The binder covers a surface of a DUF488 domain-containing protein that is made mostly of loops, with helix and strand at its edges. Aromatic and aliphatic side chains lie there among several arginines and a few acidic residues.

The target sequence is: MRIKRVYEDPAKADGHRILVDRIWPRGLTKADAAVDEWLKDVGPSTELRRWFGHDPARFGEFARRYRAELDGSDAFARLRAVRDEHRVVTLVYSARDTEHNQAVVLRDLLG

The starting binder, a 90-residue minibinder, is: GISPEEYEFARDILKERYGVESKDDLKKIIIRFEKEIAARGLDEDAFFDKYDELLAKNGIAAIVSLDDYSIEEAFYAFYLMDMLLDLLAQ

Predicted structure:
């Protein structure tokens, strides 16, 4: 499983492209994003995202709380099912910090 | 809605400052704005909360695909982002 900023150009090597942001990426048409699915409900809750505030120092606790939100959720079960249905899956996200975002947590969970 | 005069002003500003001429070009400047927000030490979440309020005051829907904007709304929305960045980055 791979992760990639949604603002990078789509490539065939991306395979099945899944947007994991709760909010549509600003400034992109649907063609620009080129996503096969938008699983917005898999994104962290608004409360958790605001608390995190993209602060790298909070990423460890963010990841812990986010995993707790995902545990038993229908949205995460859907994401697992999609991963199992496709040879190559790329999670796409809008966050500027490529090391401290929800897609990193999801990739680590899904292997 | 966005008046022809508002659209023309926004279009001219974005073309002059960023070389933007079409809706498809607006993707180019969002990355630039992210860098400016970070470089100026602004809180990104707070910035976009204020921006979404500003869009609402101008009758522009927030948080939609760029496809869902008219060309007038798209250009004016991005002009408002540019203006807000200038106002907050003292």
């Amino acid at each position: 499983m791979r992760i990639k900023r949604v603002y990078e150009d789509p490539a065939k090597a991306d395979g099945h492209r899944i947007l994991v942001d709760r909010i549509w990426p600003r400034g992109l048409t649907k063609a620009d994003a080129a996503v096969d699915e938008w699983l917005k409900d898999v994104g962290p809750s608004t409360e958790l995202r605001r608390w995190f505030g993209h602060d790298p120092a909070r990423f460890g606790e963010f990841a812990r709380r986010y995993r707790a939100e995902l545990d038993g959720s229908d949205a995460f079960a859907r994401l697992r099912a999609v991963r199992d249905e496709h040879r190559v899956v790329t999670l796409v996200y809008s966050a500027r910090d490529t090391e401290h975002n929800q897609a990193v947590v999801l990739r680590d969970l899904l292997g | 809605g966005i008046s022809p005069e508002e659209y023309e002003f926004a279009r001219d500003i974005l073309k002059e400052r960023y070389g933007v001429e079409s809706k498809d070009d607006l993707k180019k400047i969002i990355i630039r704005f992210e860098k400016e927000i970070a470089a100026r030490g602004l809180d990104e979440d707070a910035f976009f909360d204020k921006y979404d309020e500003l869009l609402a005051k101008n009758g522009i829907a927030a948080i939609v695909s760029l496809d869902d904007y008219s060309i007038e709304e798209a250009f004016y929305a991005f002009y408002l982002m540019d203006m807000l960045l200038d106002l907050l980055a003292q």

All structures and outcomes here are computed predictions, with no affinity measurements behind them. Each step alters the working design, meaning the best binder so far, and is compared with it.

What happens with D52E, which lengthens an acidic side chain in the binder's third helix?

Prediction: The variant ranks far lower, so the starting binder remains the working design. D52 forms a salt bridge with target R26, whereas the glutamate variant cannot be placed on the target with confidence. The charge is unchanged, which suggests that reach matters here.

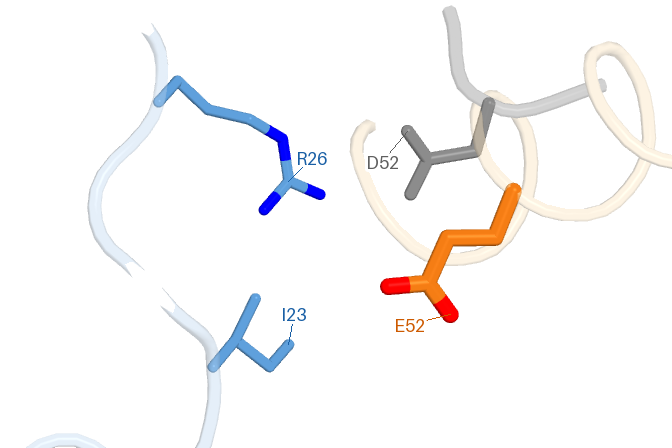
D52E is shown by target I23 and R26, with the old side chain gray, the new one orange and target residues blue. Throughout, dashed lines are the polar contacts of just the one model drawn; the discussion ignores those that don't recur across predictions.

How does the binder fare with I30F in its second helix and S65V in a loop?

Prediction: The pair outperforms in silico and is carried forward. F30 rests against target Y7 and R26, as isoleucine did, while V65 keeps serine's contact with target W24 and adds target K30. Elsewhere, binder K27 gains packing on target Y7 and a backbone hydrogen bond with target G27, and binder E44 pairs with target R96. More nonpolar surface plausibly helps, but neither change can be credited alone.

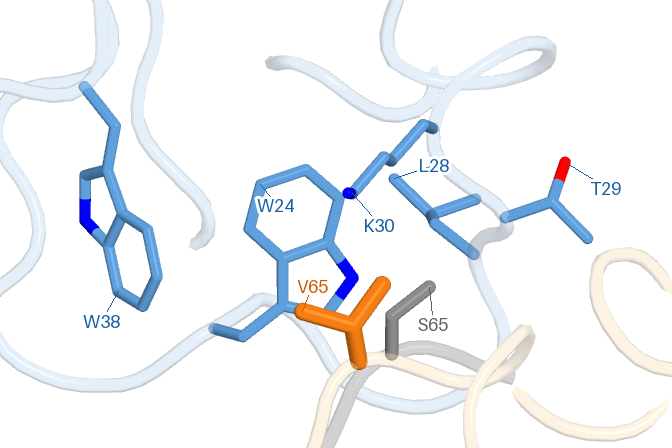
S65V is shown with target W24, L28, T29, K30 and W38.

What does L66E, an acid in place of a loop leucine, do?

Prediction: It underperforms by a wide margin and is dropped. L66 lies along target G27, L28 and T29, and with glutamate no reliable pose emerges. This uncharged stretch probably offers little to repay burying a carboxylate.

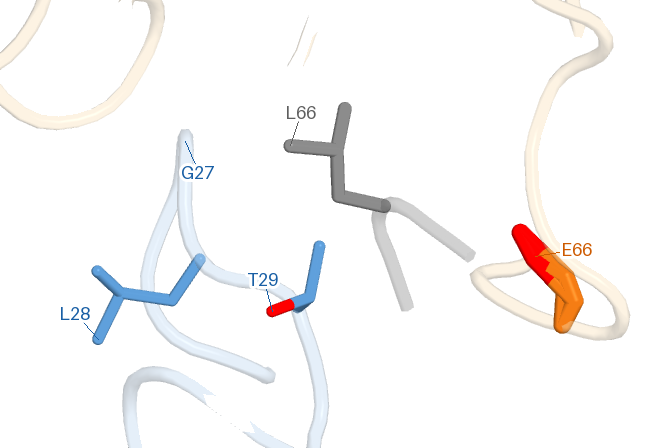
L66E, overlaid on the earlier design's pose, is shown with target G27, L28 and T29.

And K27R, which trades one positive side chain for another in the second helix?

Prediction: Arginine ranks lower, and lysine stays. Both hydrogen-bond to the backbone of target Y7 and touch target G27 and L28. Arginine adds a salt bridge with target D9 but gives up packing against target Y7 and D32, so its broad tip may fit less snugly.

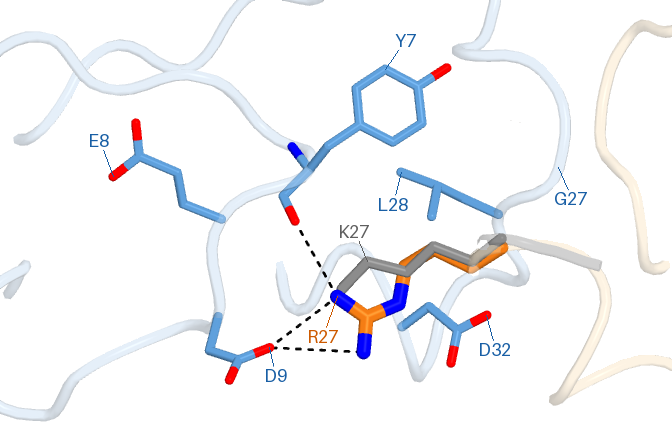
K27R is shown among target Y7, E8, D9, G27, L28 and D32.

What comes of F9I in the first helix?

Prediction: This change ranks higher and joins the working design. Neither side chain is in steady touch with the target, so the contacts do not explain the gain. An effect on the binder's own packing is possible.

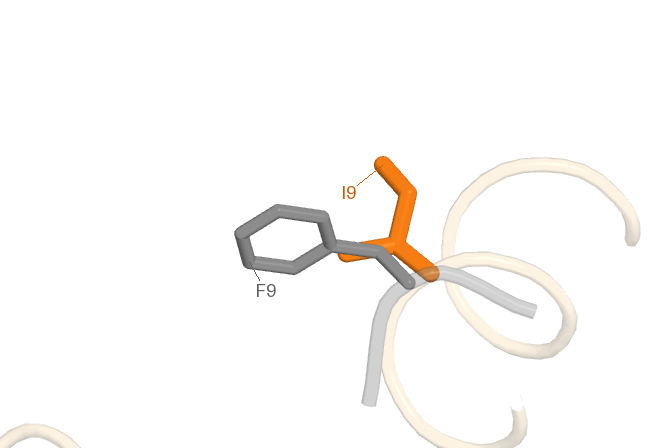
F9I is shown with no target residue near enough to draw.

How does E44K, a charge reversal in the third helix, turn out?

Prediction: It underperforms heavily in silico and is set aside. E44 only grazes target R96 in the working design, yet the lysine variant has no trustworthy pose. A positive charge may be repelled by that arginine even without close contact.

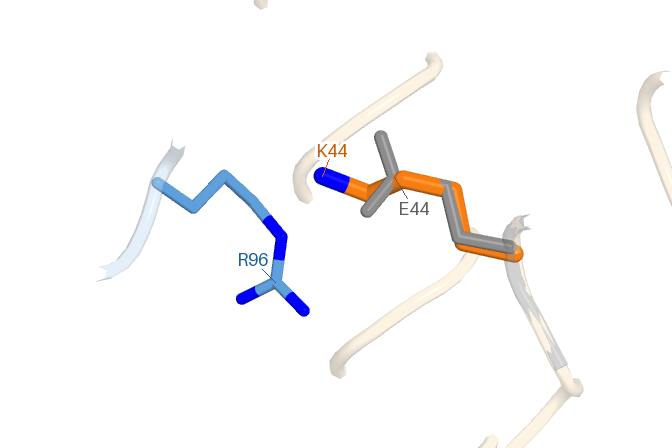
E44K, overlaid on the earlier design's pose, is shown beside target R96.

What follows from V20A, which shortens a side chain in a binder loop?

Prediction: Alanine outperforms by a large margin, and the variant becomes the working design. Position 20 makes no lasting target contact before or after, leaving the result unexplained by the interface. Perhaps the smaller residue lets the binder's fold settle better.

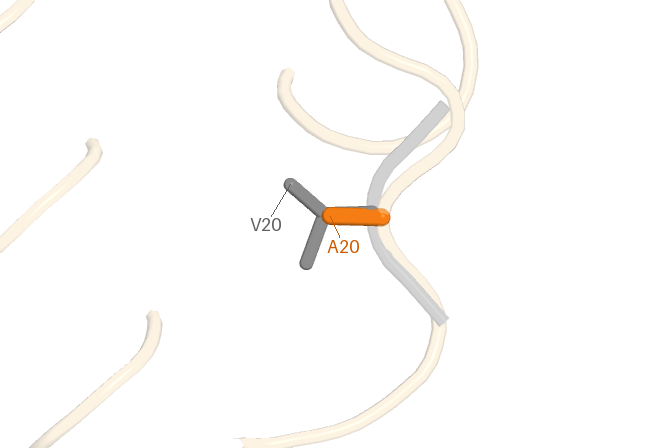
V20A is shown with no target residue close enough to appear.

How does K27N, a shorter and neutral polar residue, compare?

Prediction: It ranks far lower and is not kept. In the current model, K27 makes a salt bridge with target D9, hydrogen-bonds to the backbone of target Y7 and packs against target Y7 and D32. Asparagine loses all of this, retaining only the backbone bond to target G27 and contact with target L28. It seems to lack both the reach and the charge.

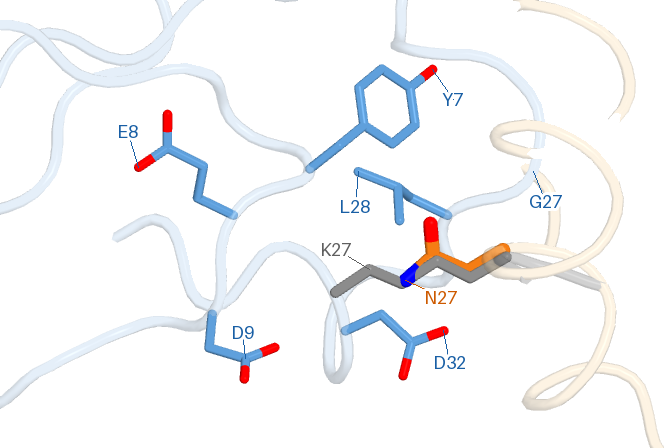
K27N is shown with target Y7, E8, D9, G27, L28 and D32.

What about I31V in the second helix together with F78N in the fourth?

Prediction: The combination underperforms badly and is discarded. I31 leans on target Y7 and F78 covers target G27, but the variant's placement is uncertain. Both changes remove nonpolar surface, and either or both could be responsible.

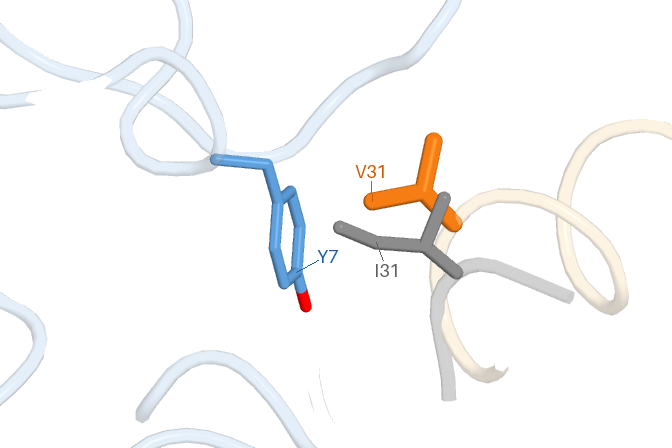
I31V is shown next to target Y7.

Where do E34D in the second helix and D45P in the third leave the binder?

Prediction: They rank far lower, so both are dropped. D34 keeps the salt bridge with target R5 and turns packing on target R96 into a salt bridge and a backbone hydrogen bond, while binder A38 also meets that arginine. However, P45 loses the salt bridge with target R49 and merely brushes target G53 and H54, and binder K27 loses its bond to the target Y7 backbone. Proline may also strain the helix, though the two changes cannot be separated.

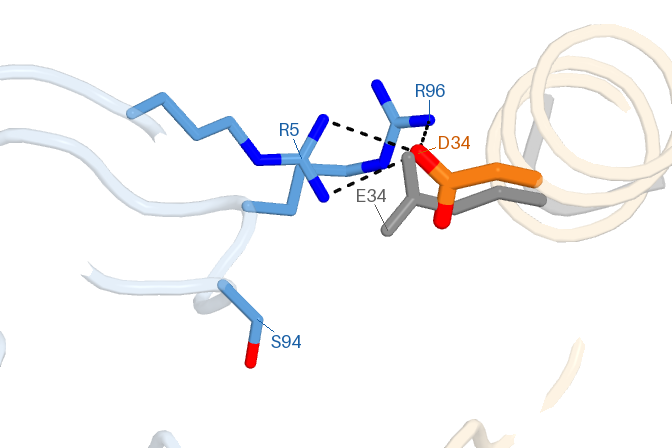
E34D is shown with target R5, S94 and R96.

What is the effect of I63V, which trims a loop residue by one carbon?

Prediction: The variant ranks about level, and the working design keeps isoleucine. Either side chain sits against target I23, so the extra carbon appears dispensable.

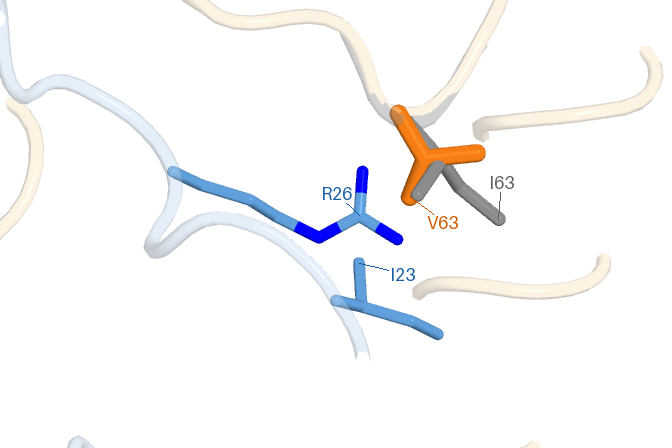
I63V is shown near target I23 and R26.

And if I63V is combined with I31S?

Prediction: This pair underperforms severely and is left behind. I31 and I63 ordinarily meet target Y7 and I23 respectively, but the variant yields no dependable pose. Since I63V alone made little difference, I31S is the likely cause, presumably because a small polar residue cannot cover the tyrosine ring.

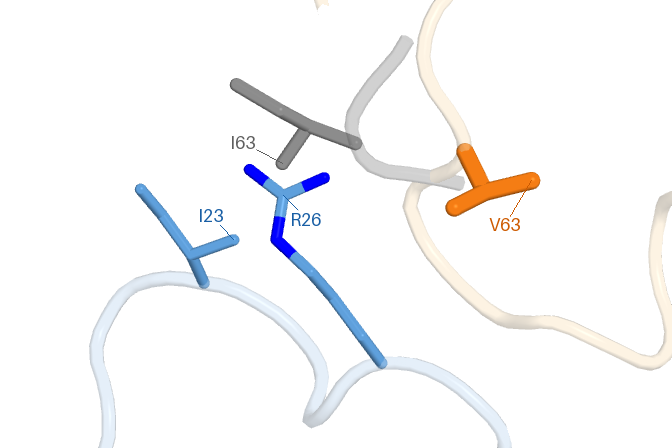
I63V, from the paired variant overlaid on the earlier design's pose, is shown with target I23 and R26.

How does the binder respond to V65E in the same loop as position 63?

Prediction: Glutamate ranks far lower, and valine is retained. E65 still touches target W24 but loses target K30, despite their opposite charges. Binder D67 also stops packing on that lysine, and binder K27 loses its links to target D9 and the Y7 backbone, although binder A38 gains contact with target R96. A compact nonpolar group seems better suited to this spot beside tryptophan.

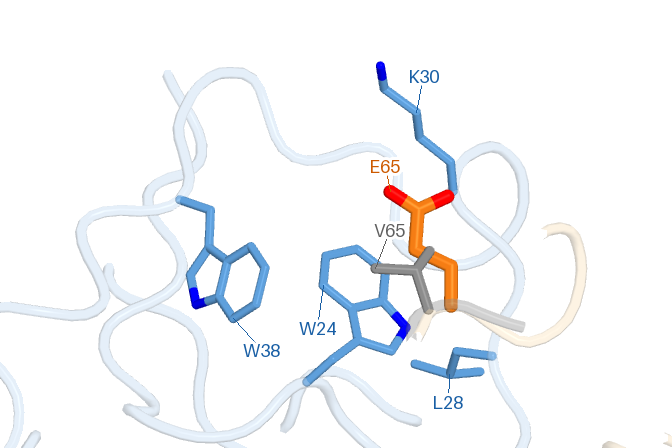
V65E is shown with target W24, L28, K30 and W38.

What does L66A, a smaller but still nonpolar residue, bring?

Prediction: It underperforms greatly in silico and is not adopted. Alanine still meets target L28 and T29 but no longer reaches target G27. Taken with L66E, this suggests that the position needs bulk as well as nonpolar character.

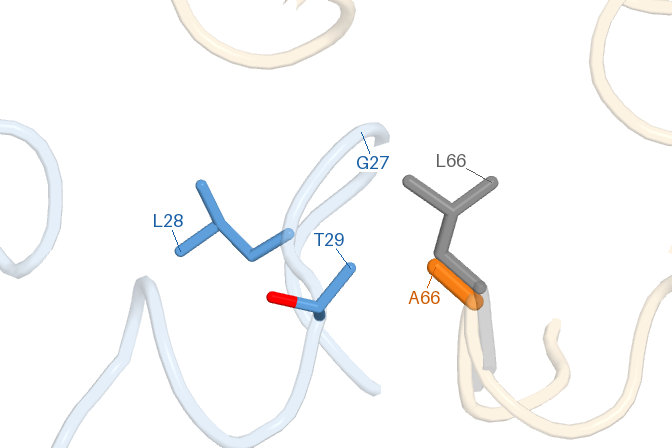
L66A is shown with target G27, L28 and T29.

How does K27I, which puts a branched hydrocarbon in place of lysine, fare?

Prediction: The variant ranks far lower, so K27 remains. Isoleucine preserves the packing on target Y7, L28 and D32 and the backbone bond with target G27, but cannot bond to target D9 or the Y7 backbone. Arginine offered those polar links with less packing, so lysine's advantage is probably that it supplies both.

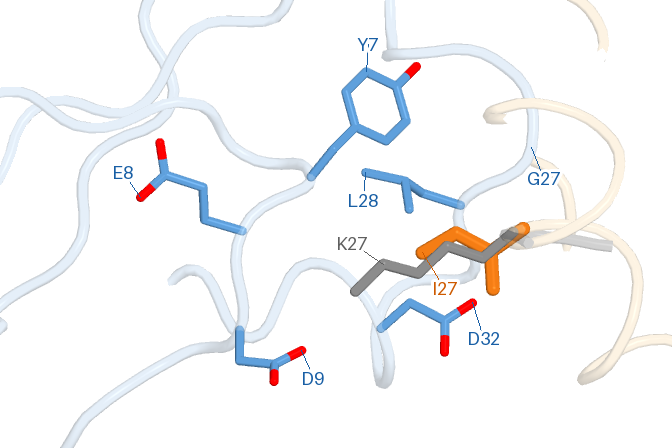
K27I is shown amid target Y7, E8, D9, G27, L28 and D32.

What results from L26V in the second helix?

Prediction: Valine underperforms by a wide margin and is rejected. Both residues make only glancing contact with target G27, but neighboring binder K27 loses its packing and hydrogen bond with target Y7 and its salt bridge with target D9. Valine, which is less suited to helices, may shift that lysine out of place.

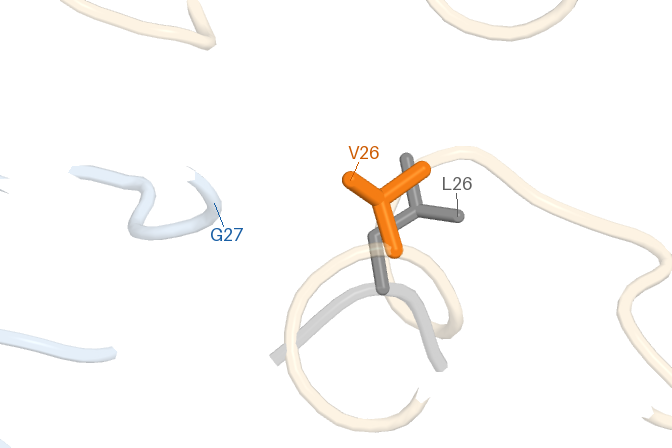
L26V is shown beside target G27.

The best design overall carries F9I, V20A, I30F and S65V. It ranks far higher than the starting binder, and its predicted interface is confident.

Its sequence is: GISPEEYEIARDILKERYGAESKDDLKKIFIRFEKEIAARGLDEDAFFDKYDELLAKNGIAAIVVLDDYSIEEAFYAFYLMDMLLDLLAQ

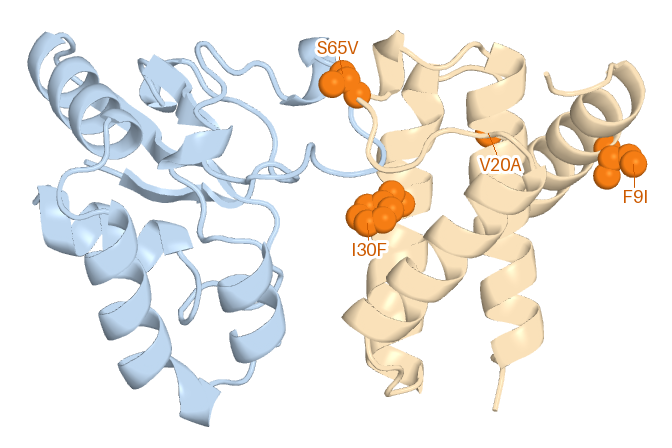
The whole final complex is shown with the target pale blue, the binder pale orange and side chains that differ from the start as orange spheres.

The predictions favor a binder that lays nonpolar side chains over the target's loops. Binder F30 and I31 cover target Y7, V65 meets target W24 and K30, and the bulky L66 follows target G27 to T29. Position 63 accepts isoleucine or valine against target I23. Binder F48 and F78 rest on target R26 and G27, though neither was changed alone. At position 27 the preferred residue is lysine, which combines packing with polar bonds to target D9 and the Y7 backbone.

Around this core, the models pair acids with the target's arginines: binder E34 with R5, D45 with R49, D49 with R50 and D52 with R26, where the shorter acid is favored. They also prefer isoleucine at binder position 9 and alanine at 20, away from the interface, and leucine at 26. The predictions weigh against acids at 65 or 66, a positive charge at 44, a small side chain at 66 and probably at 31, and changes that loosen K27's hold on the target.